Engineer: The target is the bacterial small ribosomal subunit protein uS5: MADSHNQSGSNSSARGGRRRPAAAPKEFEERVVEINRVTRVVKGGKRMRFRALVVIGDKNGRVAYGLGKAADVTTAVAKAVTDAKKDMRTVYLNKGTLPYLVEGKHKSAHVLIKPAQSGTGLIAGGPVRVVLDLVGVKDAAAKMLGSSNKISNIVATIDALSQMISPKAIFEQRGSRSSRDRDNKSKAQEETV

The starting design is a 63-residue minibinder: EDFFDKAIKAVIKYQNTFSIKELKKFRKELKEEFLKQFDTEEDKYELKNFLSLVDYVIKQREQ

Predicted complex (target, then binder):
Amino acid sequence: MADSHNQSGSNSSARGGRRRPAAAPKEFEERVVEINRVTRVVKGGKRMRFRALVVIGDKNGRVAYGLGKAADVTTAVAKAVTDAKKDMRTVYLNKGTLPYLVEGKHKSAHVLIKPAQSGTGLIAGGPVRVVLDLVGVKDAAAKMLGSSNKISNIVATIDALSQMISPKAIFEQRGSRSSRDRDNKSKAQEETV
Amino acid sequence: EDFFDKAIKAVIKYQNTFSIKELKKFRKELKEEFLKQFDTEEDKYELKNFLSLVDYVIKQREQ
Repeated sequence: MADSHNQSGSNSSARGGRRRPAAAPKEFEERVVEINRVTRVVKGGKRMRFRALVVIGDKNGRVAYGLGKAADVTTAVAKAVTDAKKDMRTVYLNKGTLPYLVEGKHKSAHVLIKPAQSGTGLIAGGPVRVVLDLVGVKDAAAKMLGSSNKISNIVATIDALSQMISPKAIFEQRGSRSSRDRDNKSKAQEETV
Repeated sequence: EDFFDKAIKAVIKYQNTFSIKELKKFRKELKEEFLKQFDTEEDKYELKNFLSLVDYVIKQREQ
């Protein structure tokens, strides 16, 4: 009888035999990177708000960060996760590491990330390491060369990873190649031969 | 930076290095210590939010 094998392996028993419980969308892991309590001075006095910074990723090349603010931490985190899902970035990983050194900058943050030998693990400052872990990088070394601001370092890290390996990011500007500084100028909009 | 700020930062700092059991212990101990000393509505609201953060972290670890 389904005895010790709990009835049947494939019968959704692996999914807990639940219809809905499997709605556990392990598609993305979520990590809270920072929660700040911010006090707002309003006409009625002070009121507390929380700002949540989260990173989500599938450990398979997709990662994003999000920010949320709300009166409750739970709501702020949920908003941050929803915010992160709006701008998922795809990073092209090479066997759990990077093909070469990359760097990213955002505001005063400056992140340098280089590949590392298999088995090294992630040697990175907290916010950078969270991004690398959730995107699925297994071996890399990174250094924060500028500000220690967590949001800025996360953005810089994601930008660095996205610029280097994402063929999509290169073509998102209307099929033109992205060069360092042609950015925002959308010259790419013109067209590329 | 007050008691809740430090507690929240600790949870975030150790959310992936503490075991789930350690996170639950931290939750329980902090709640108990808090309830001995703080009882305004604002304090209870901050405690609620801290406990919600810990519960969220535990849930992420349990998936």

How does it sit?

Analyst: Every structure and binding effect here is computed, not measured. From binder helix 1, Ile8 and Ile12 lie along the target strand spanning Val32 to Arg37, Gln15 hydrogen-bonds to that strand's backbone at Val32, and Asn16 meets target Arg31. Binder Asp2, Asp5 and Glu46 form salt bridges with target Arg37.

From binder helix 3, Tyr45 and Asn49 hydrogen-bond to the target backbone at Ala71 and Val73, respectively. Binder Leu53 rests against target Ile35 and Val73, while binder Tyr56 and Gln60 hydrogen-bond to target Glu30.

Engineer: What do the binder edits Ile12Ala and Glu42Gln do?

Analyst: That variant ranks far worse and cannot be placed reliably on the target. Binder Ile12 covers target Val32 through Ile35, a stretch that alanine is probably too small to span. Binder Glu42 has no lasting contact, so suspicion falls on position 12, though neither edit is isolated.

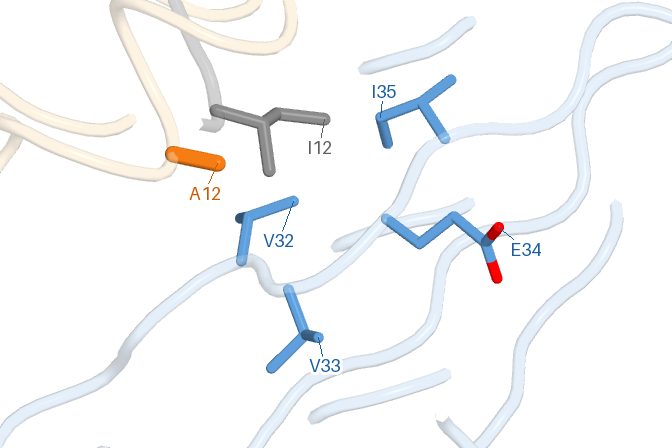
Ile12Ala beside target Val32 to Ile35, with the old side chain gray, the new one orange and target residues blue. Each close-up shows one of several predicted models, with close polar atoms joined by dashes; some don't hold up in repeat predictions, and the text doesn't count them.

Engineer: And Glu46Leu, in helix 3?

Analyst: Computed binding goes up sharply, making this the running best. The salt bridge to target Arg37 gives way to a nonpolar contact with target Met48, and binder Phe4 gains contact with target Phe50. Leucine plausibly suits this greasy patch, while the binder's aspartates already offer the arginine a countercharge.

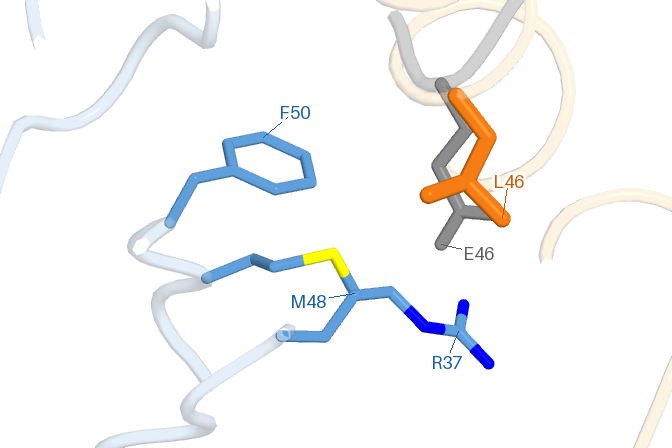
Glu46Leu with target Arg37, Met48 and Phe50.

Engineer: How does Gln15Leu fare in helix 1?

Analyst: It is strongly disfavored by the calculation, and no dependable binding arrangement emerges. The glutamine lies against target Arg31 and hydrogen-bonds to the backbone of target Val32. A leucine side chain cannot make that bond, which may be what aligns the helix with the strand.

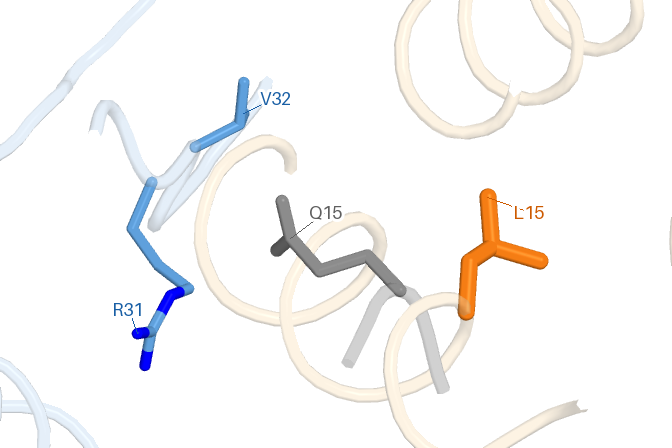
Gln15Leu laid onto the earlier design's pose, near target Arg31 and Val32.

Engineer: What about Glu41Pro with Asn49Gln, both in helix 3?

Analyst: The pair is predicted to stabilize the complex, and both edits carry forward. Binder Gln49 keeps the asparagine's contacts with target Phe50 and Val73, backbone bond included, and adds a hydrogen bond to target Asp72. Its longer reach is a likely explanation, although binder Pro41 could contribute without touching the target.

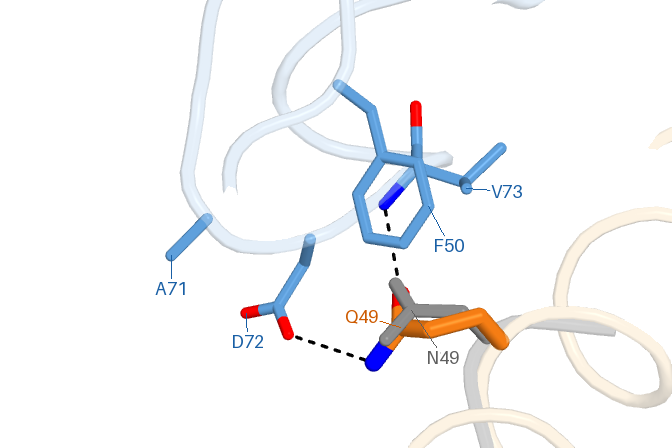
Asn49Gln among target Phe50, Ala71, Asp72 and Val73.

Engineer: Suppose helix 1 takes Asp5Trp and Gln15Trp.

Analyst: Computed binding falls steeply from the running best. Binder Trp5 spreads over target Ile35 to Arg37 and Phe50, and binder Trp15 lies against target Arg31 and Val32. However, the aspartate's salt bridge and the glutamine's backbone bond are gone, and added bulk apparently does not compensate.

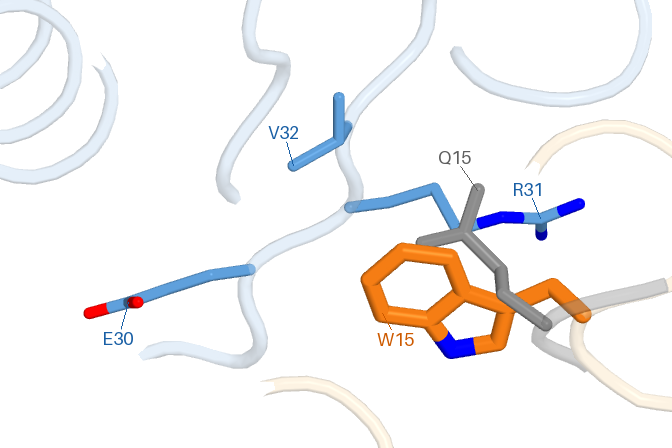
Gln15Trp beside target Glu30, Arg31 and Val32.

Engineer: And Asp5Glu with Gln15Arg at those same positions?

Analyst: This ranks far worse too. Binder Glu5 keeps the charge but loses the bridge to target Arg37, suggesting that side-chain length matters. Binder Arg15 gives up the backbone bond and brings a positive charge near target Arg31, where repulsion is likely.

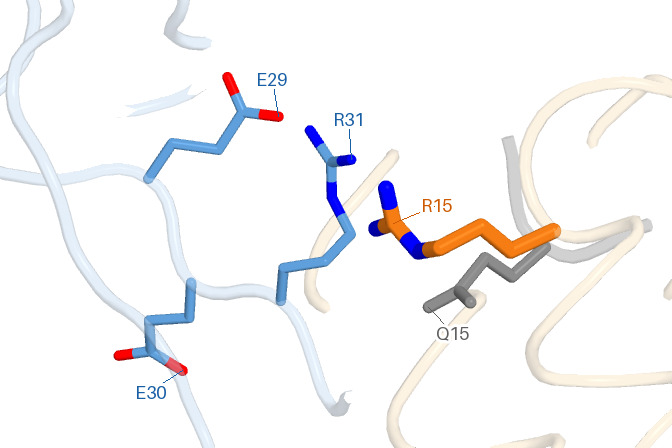
Gln15Arg near target Glu29, Glu30 and Arg31, with the old binder laid onto the new pose.

Engineer: What comes of Glu42Gln and Tyr56Met in helix 3, plus Gln63Tyr at the tail?

Analyst: Together they are predicted to be very harmful. Binder Met56 touches target Thr74 and Val77 but lacks the tyrosine's hydrogen bond to target Glu30. The tail loses a faint contact with target Lys26, while binder position 42 still grazes target Met48. The missing bond is a plausible cause, but the effects cannot be separated.

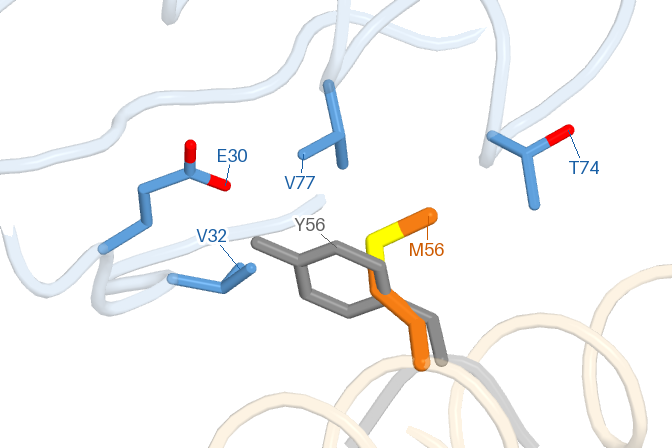
Tyr56Met with target Glu30, Val32, Thr74 and Val77.

Engineer: How about Asp2Glu and Phe4Tyr, near the binder's N-terminus?

Analyst: The calculation strongly disfavors them. With the longer acid at binder position 2, its salt bridge to target Arg37 is gone. Binder Phe4 sits against target Arg37 and Phe50, whereas tyrosine only skims them, perhaps because its hydroxyl is awkward to bury.

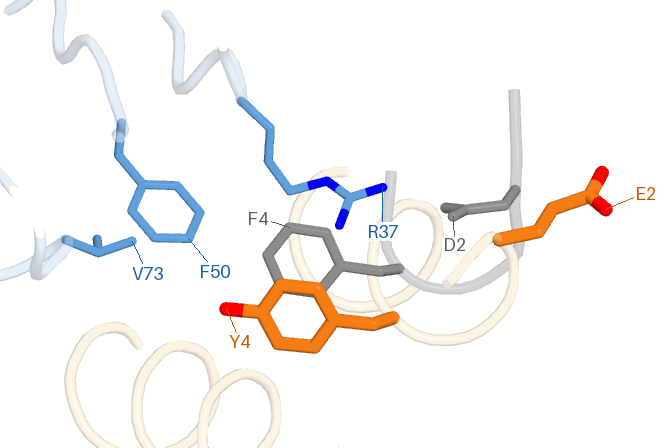
Phe4Tyr and Asp2Glu with target Arg37, Phe50 and Val73.

Engineer: What happens with Tyr56Phe and Gln60Trp, late in helix 3?

Analyst: Computed binding goes down. Binder Phe56 keeps contact with target Val77 but has no hydroxyl for target Glu30. Binder Trp60 trades the glutamine's hydrogen bond, now to target Lys26, for broad contact with target Glu30 to Val32, Val77 and Val81. The extra surface seems not to repay the lost bonds.

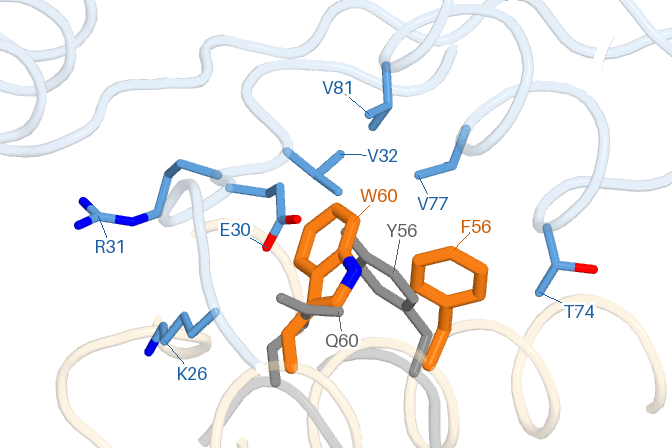
Gln60Trp and Tyr56Phe with target residues including Lys26, Glu30, Val32 and Val77.

Engineer: And Phe4Ser in helix 1 with Leu53Met in helix 3?

Analyst: The variant ranks far below the running best, with its placement uncertain. Serine removes the ring that meets target Arg37 and Phe50, and flexible methionine replaces the leucine against target Val73. Either could loosen the nonpolar fit.

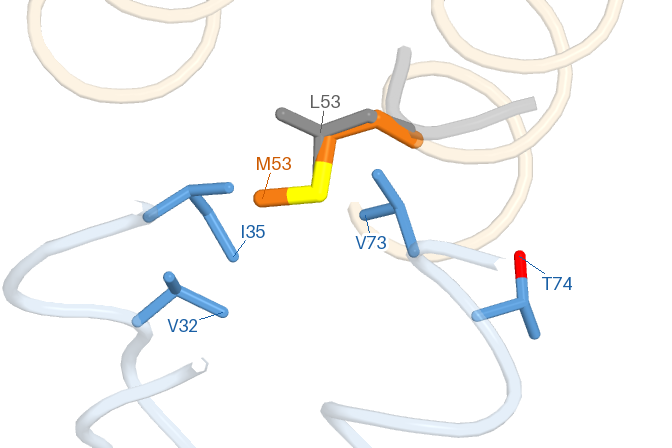
Leu53Met near target Val32, Ile35, Val73 and Thr74.

Engineer: What about Ala7Met in helix 1 with Leu53Phe?

Analyst: These are predicted to be helpful, and both join the running best. Where the leucine reaches only target Val73, binder Phe53 also meets target Val32 and Ile35, so the ring probably fills this hydrophobic patch more fully. Binder Met7 has no persistent target contact, though an indirect contribution remains possible.

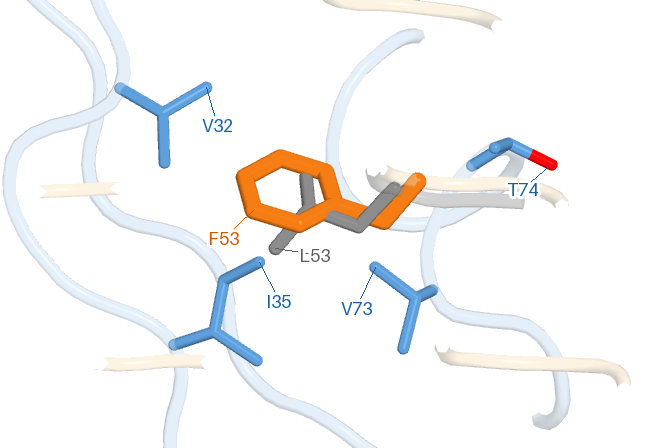
Leu53Phe near target Val32, Ile35, Val73 and Thr74.

Engineer: How do Gln15Met and Leu46Tyr do together?

Analyst: They are predicted to destabilize the complex greatly, leaving no trustworthy model of the new contacts. Methionine lacks the amide that bonds to the backbone of target Val32, and tyrosine puts a larger, more polar group where leucine meets target Met48.

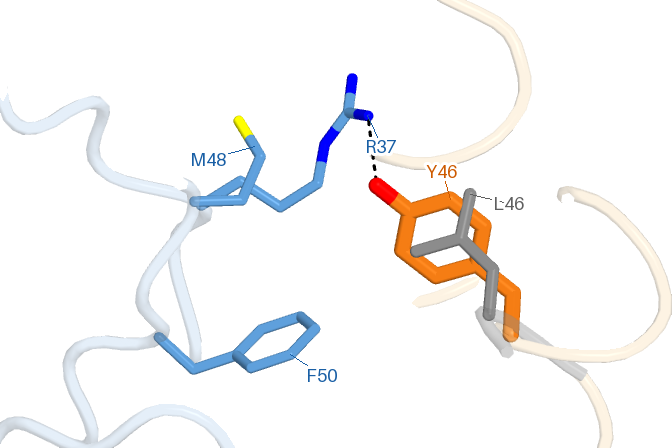
Leu46Tyr with target Arg37, Met48 and Phe50.

Engineer: And Gln15Met with Leu46Ile instead?

Analyst: Again the variant ranks far worse, without a reliable placement. The shared Gln15Met is the natural suspect, given the result for Gln15Leu alone. These pairs therefore say little about whether isoleucine or tyrosine suits the spot beside target Met48.

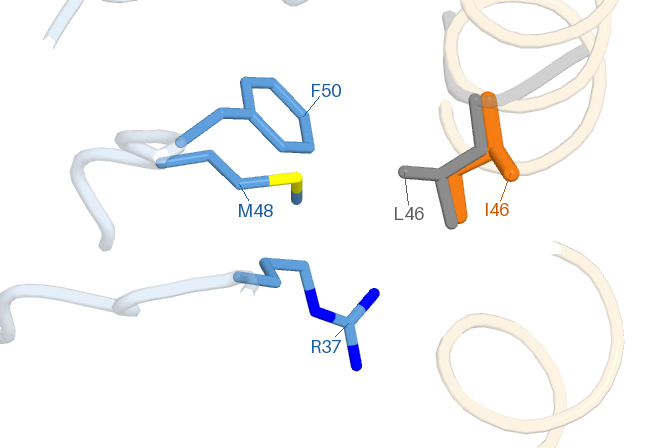
Leu46Ile with target Arg37, Met48 and Phe50.

Engineer: What follows from Ile8Thr in helix 1 and Phe53Ala in helix 3?

Analyst: The pair is predicted to be very harmful, and the binder's position becomes uncertain. Both original residues cover target Ile35, and the ring also meets target Val32 and Val73. Smaller side chains probably leave that hydrophobic patch poorly covered.

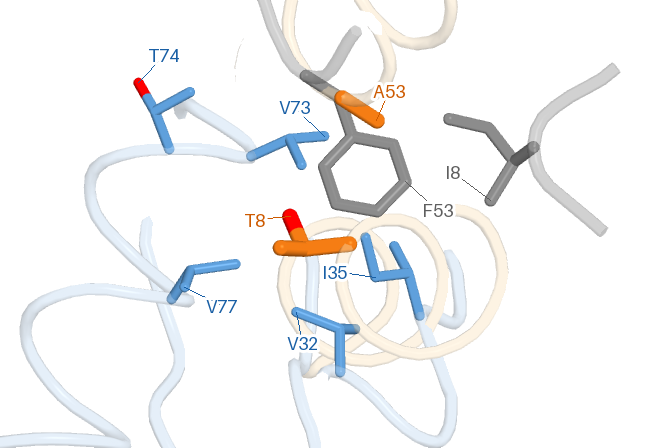
Phe53Ala and Ile8Thr laid onto the earlier design's pose, near target Val32, Ile35 and Val73.

Engineer: What does Gln49Val do on its own?

Analyst: Computed binding drops a long way. Valine still touches target Phe50 and Val73, but the hydrogen bonds to target Asp72 and the Val73 backbone disappear. New contacts from binder Ser52 and Tyr56 to target Thr74 do not rescue it, so this position appears to need a polar tip.

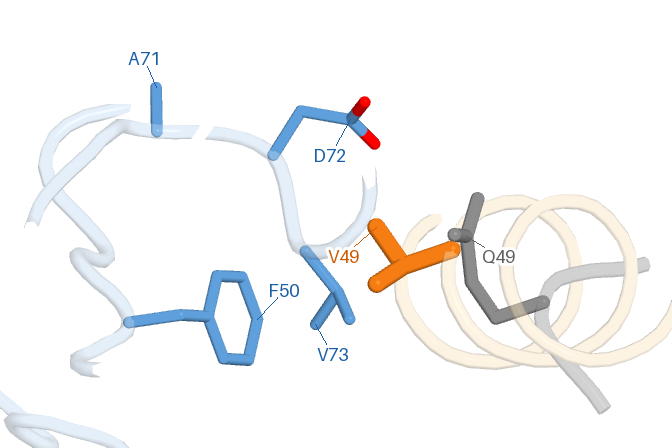
Gln49Val among target Phe50, Ala71, Asp72 and Val73.

Engineer: Consider Asp5Glu and Gln60Leu, with Phe38Tyr in a loop.

Analyst: That combination is disfavored by the calculation. Binder Glu5 merely brushes target Arg37 in place of a salt bridge, and binder Leu60 leans on target Glu30 while giving up hydrogen bonding to target Lys26. Binder position 38 stays off the interface, so the lost polar contacts are the likelier cause.

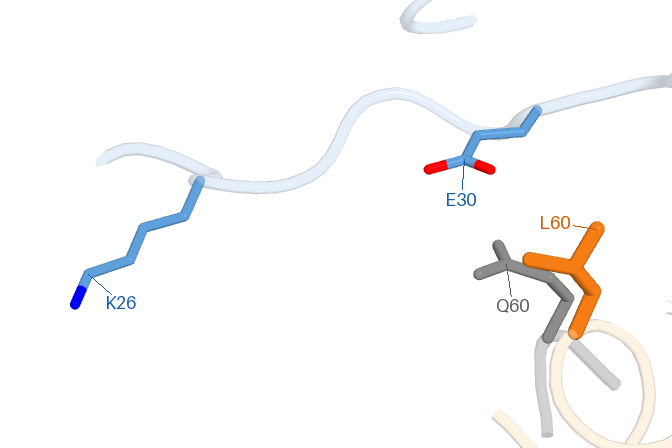
Gln60Leu with target Lys26 and Glu30.

Engineer: What about Ile8Met and Val11Ala in helix 1, with Lys59Arg in helix 3?

Analyst: The variant ranks better, and all three edits stay. Binder Met8 meets target Ile35 as isoleucine does, and the other two positions make no steady contact. Elsewhere binder Gln15 settles against target Val32, but binder Phe53 and Gln60 each lose an interaction. The contacts do not explain the gain.

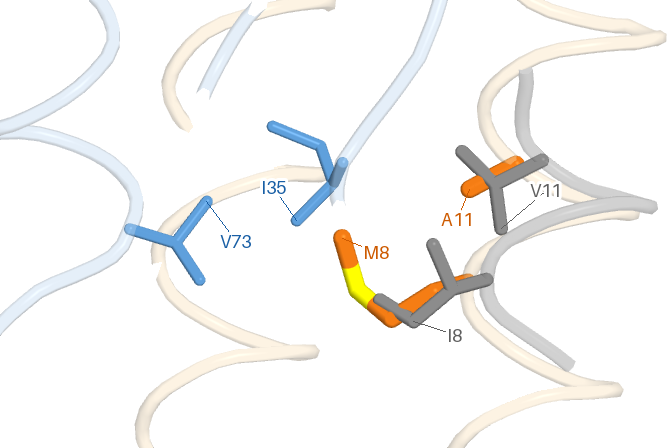
Ile8Met and Val11Ala with target Ile35 and Val73.

Engineer: Which design is best overall?

Analyst: That last one, which ranks far better than the start and has a confidently predicted interface. It carries Ala7Met, Ile8Met, Val11Ala, Glu41Pro, Glu46Leu, Asn49Gln, Leu53Phe and Lys59Arg: EDFFDKMMKAAIKYQNTFSIKELKKFRKELKEEFLKQFDTPEDKYLLKQFLSFVDYVIRQREQ

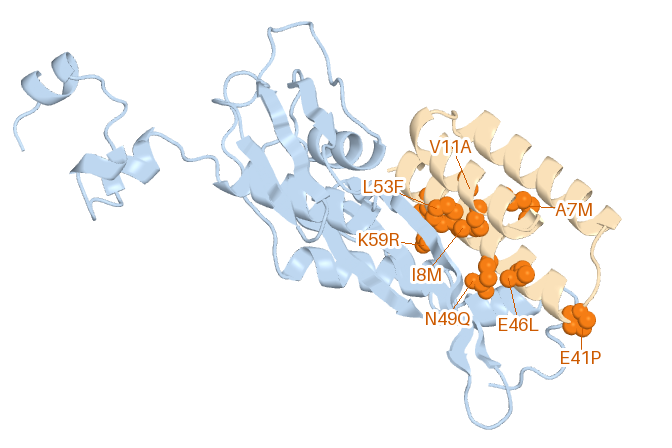
The final complex, with the target pale blue, the binder pale orange and side chains that differ from the start as orange spheres.

Engineer: So what does this target want from a binder?

Analyst: The predictions favor nonpolar cover for target Val32, Ile35, Phe50 and Val73, supplied by binder Phe4, Met8, Ile12 and Phe53, and leucine over glutamate at binder position 46. They also favor well-placed polar groups: binder Asp2 and Asp5 for target Arg37, binder Gln15 for the target's Val32 backbone, binder Gln49 for target Asp72 and the Val73 backbone, and binder Tyr56 for target Glu30.

They disfavor shrinking the nonpolar anchors, lengthening the aspartates, placing positive charge beside target Arg31, and trading the glutamines' hydrogen bonds to the target backbone for greasy contact. Single edits support the preferences at binder positions 15, 46 and 49, while the rest are inferred from combinations.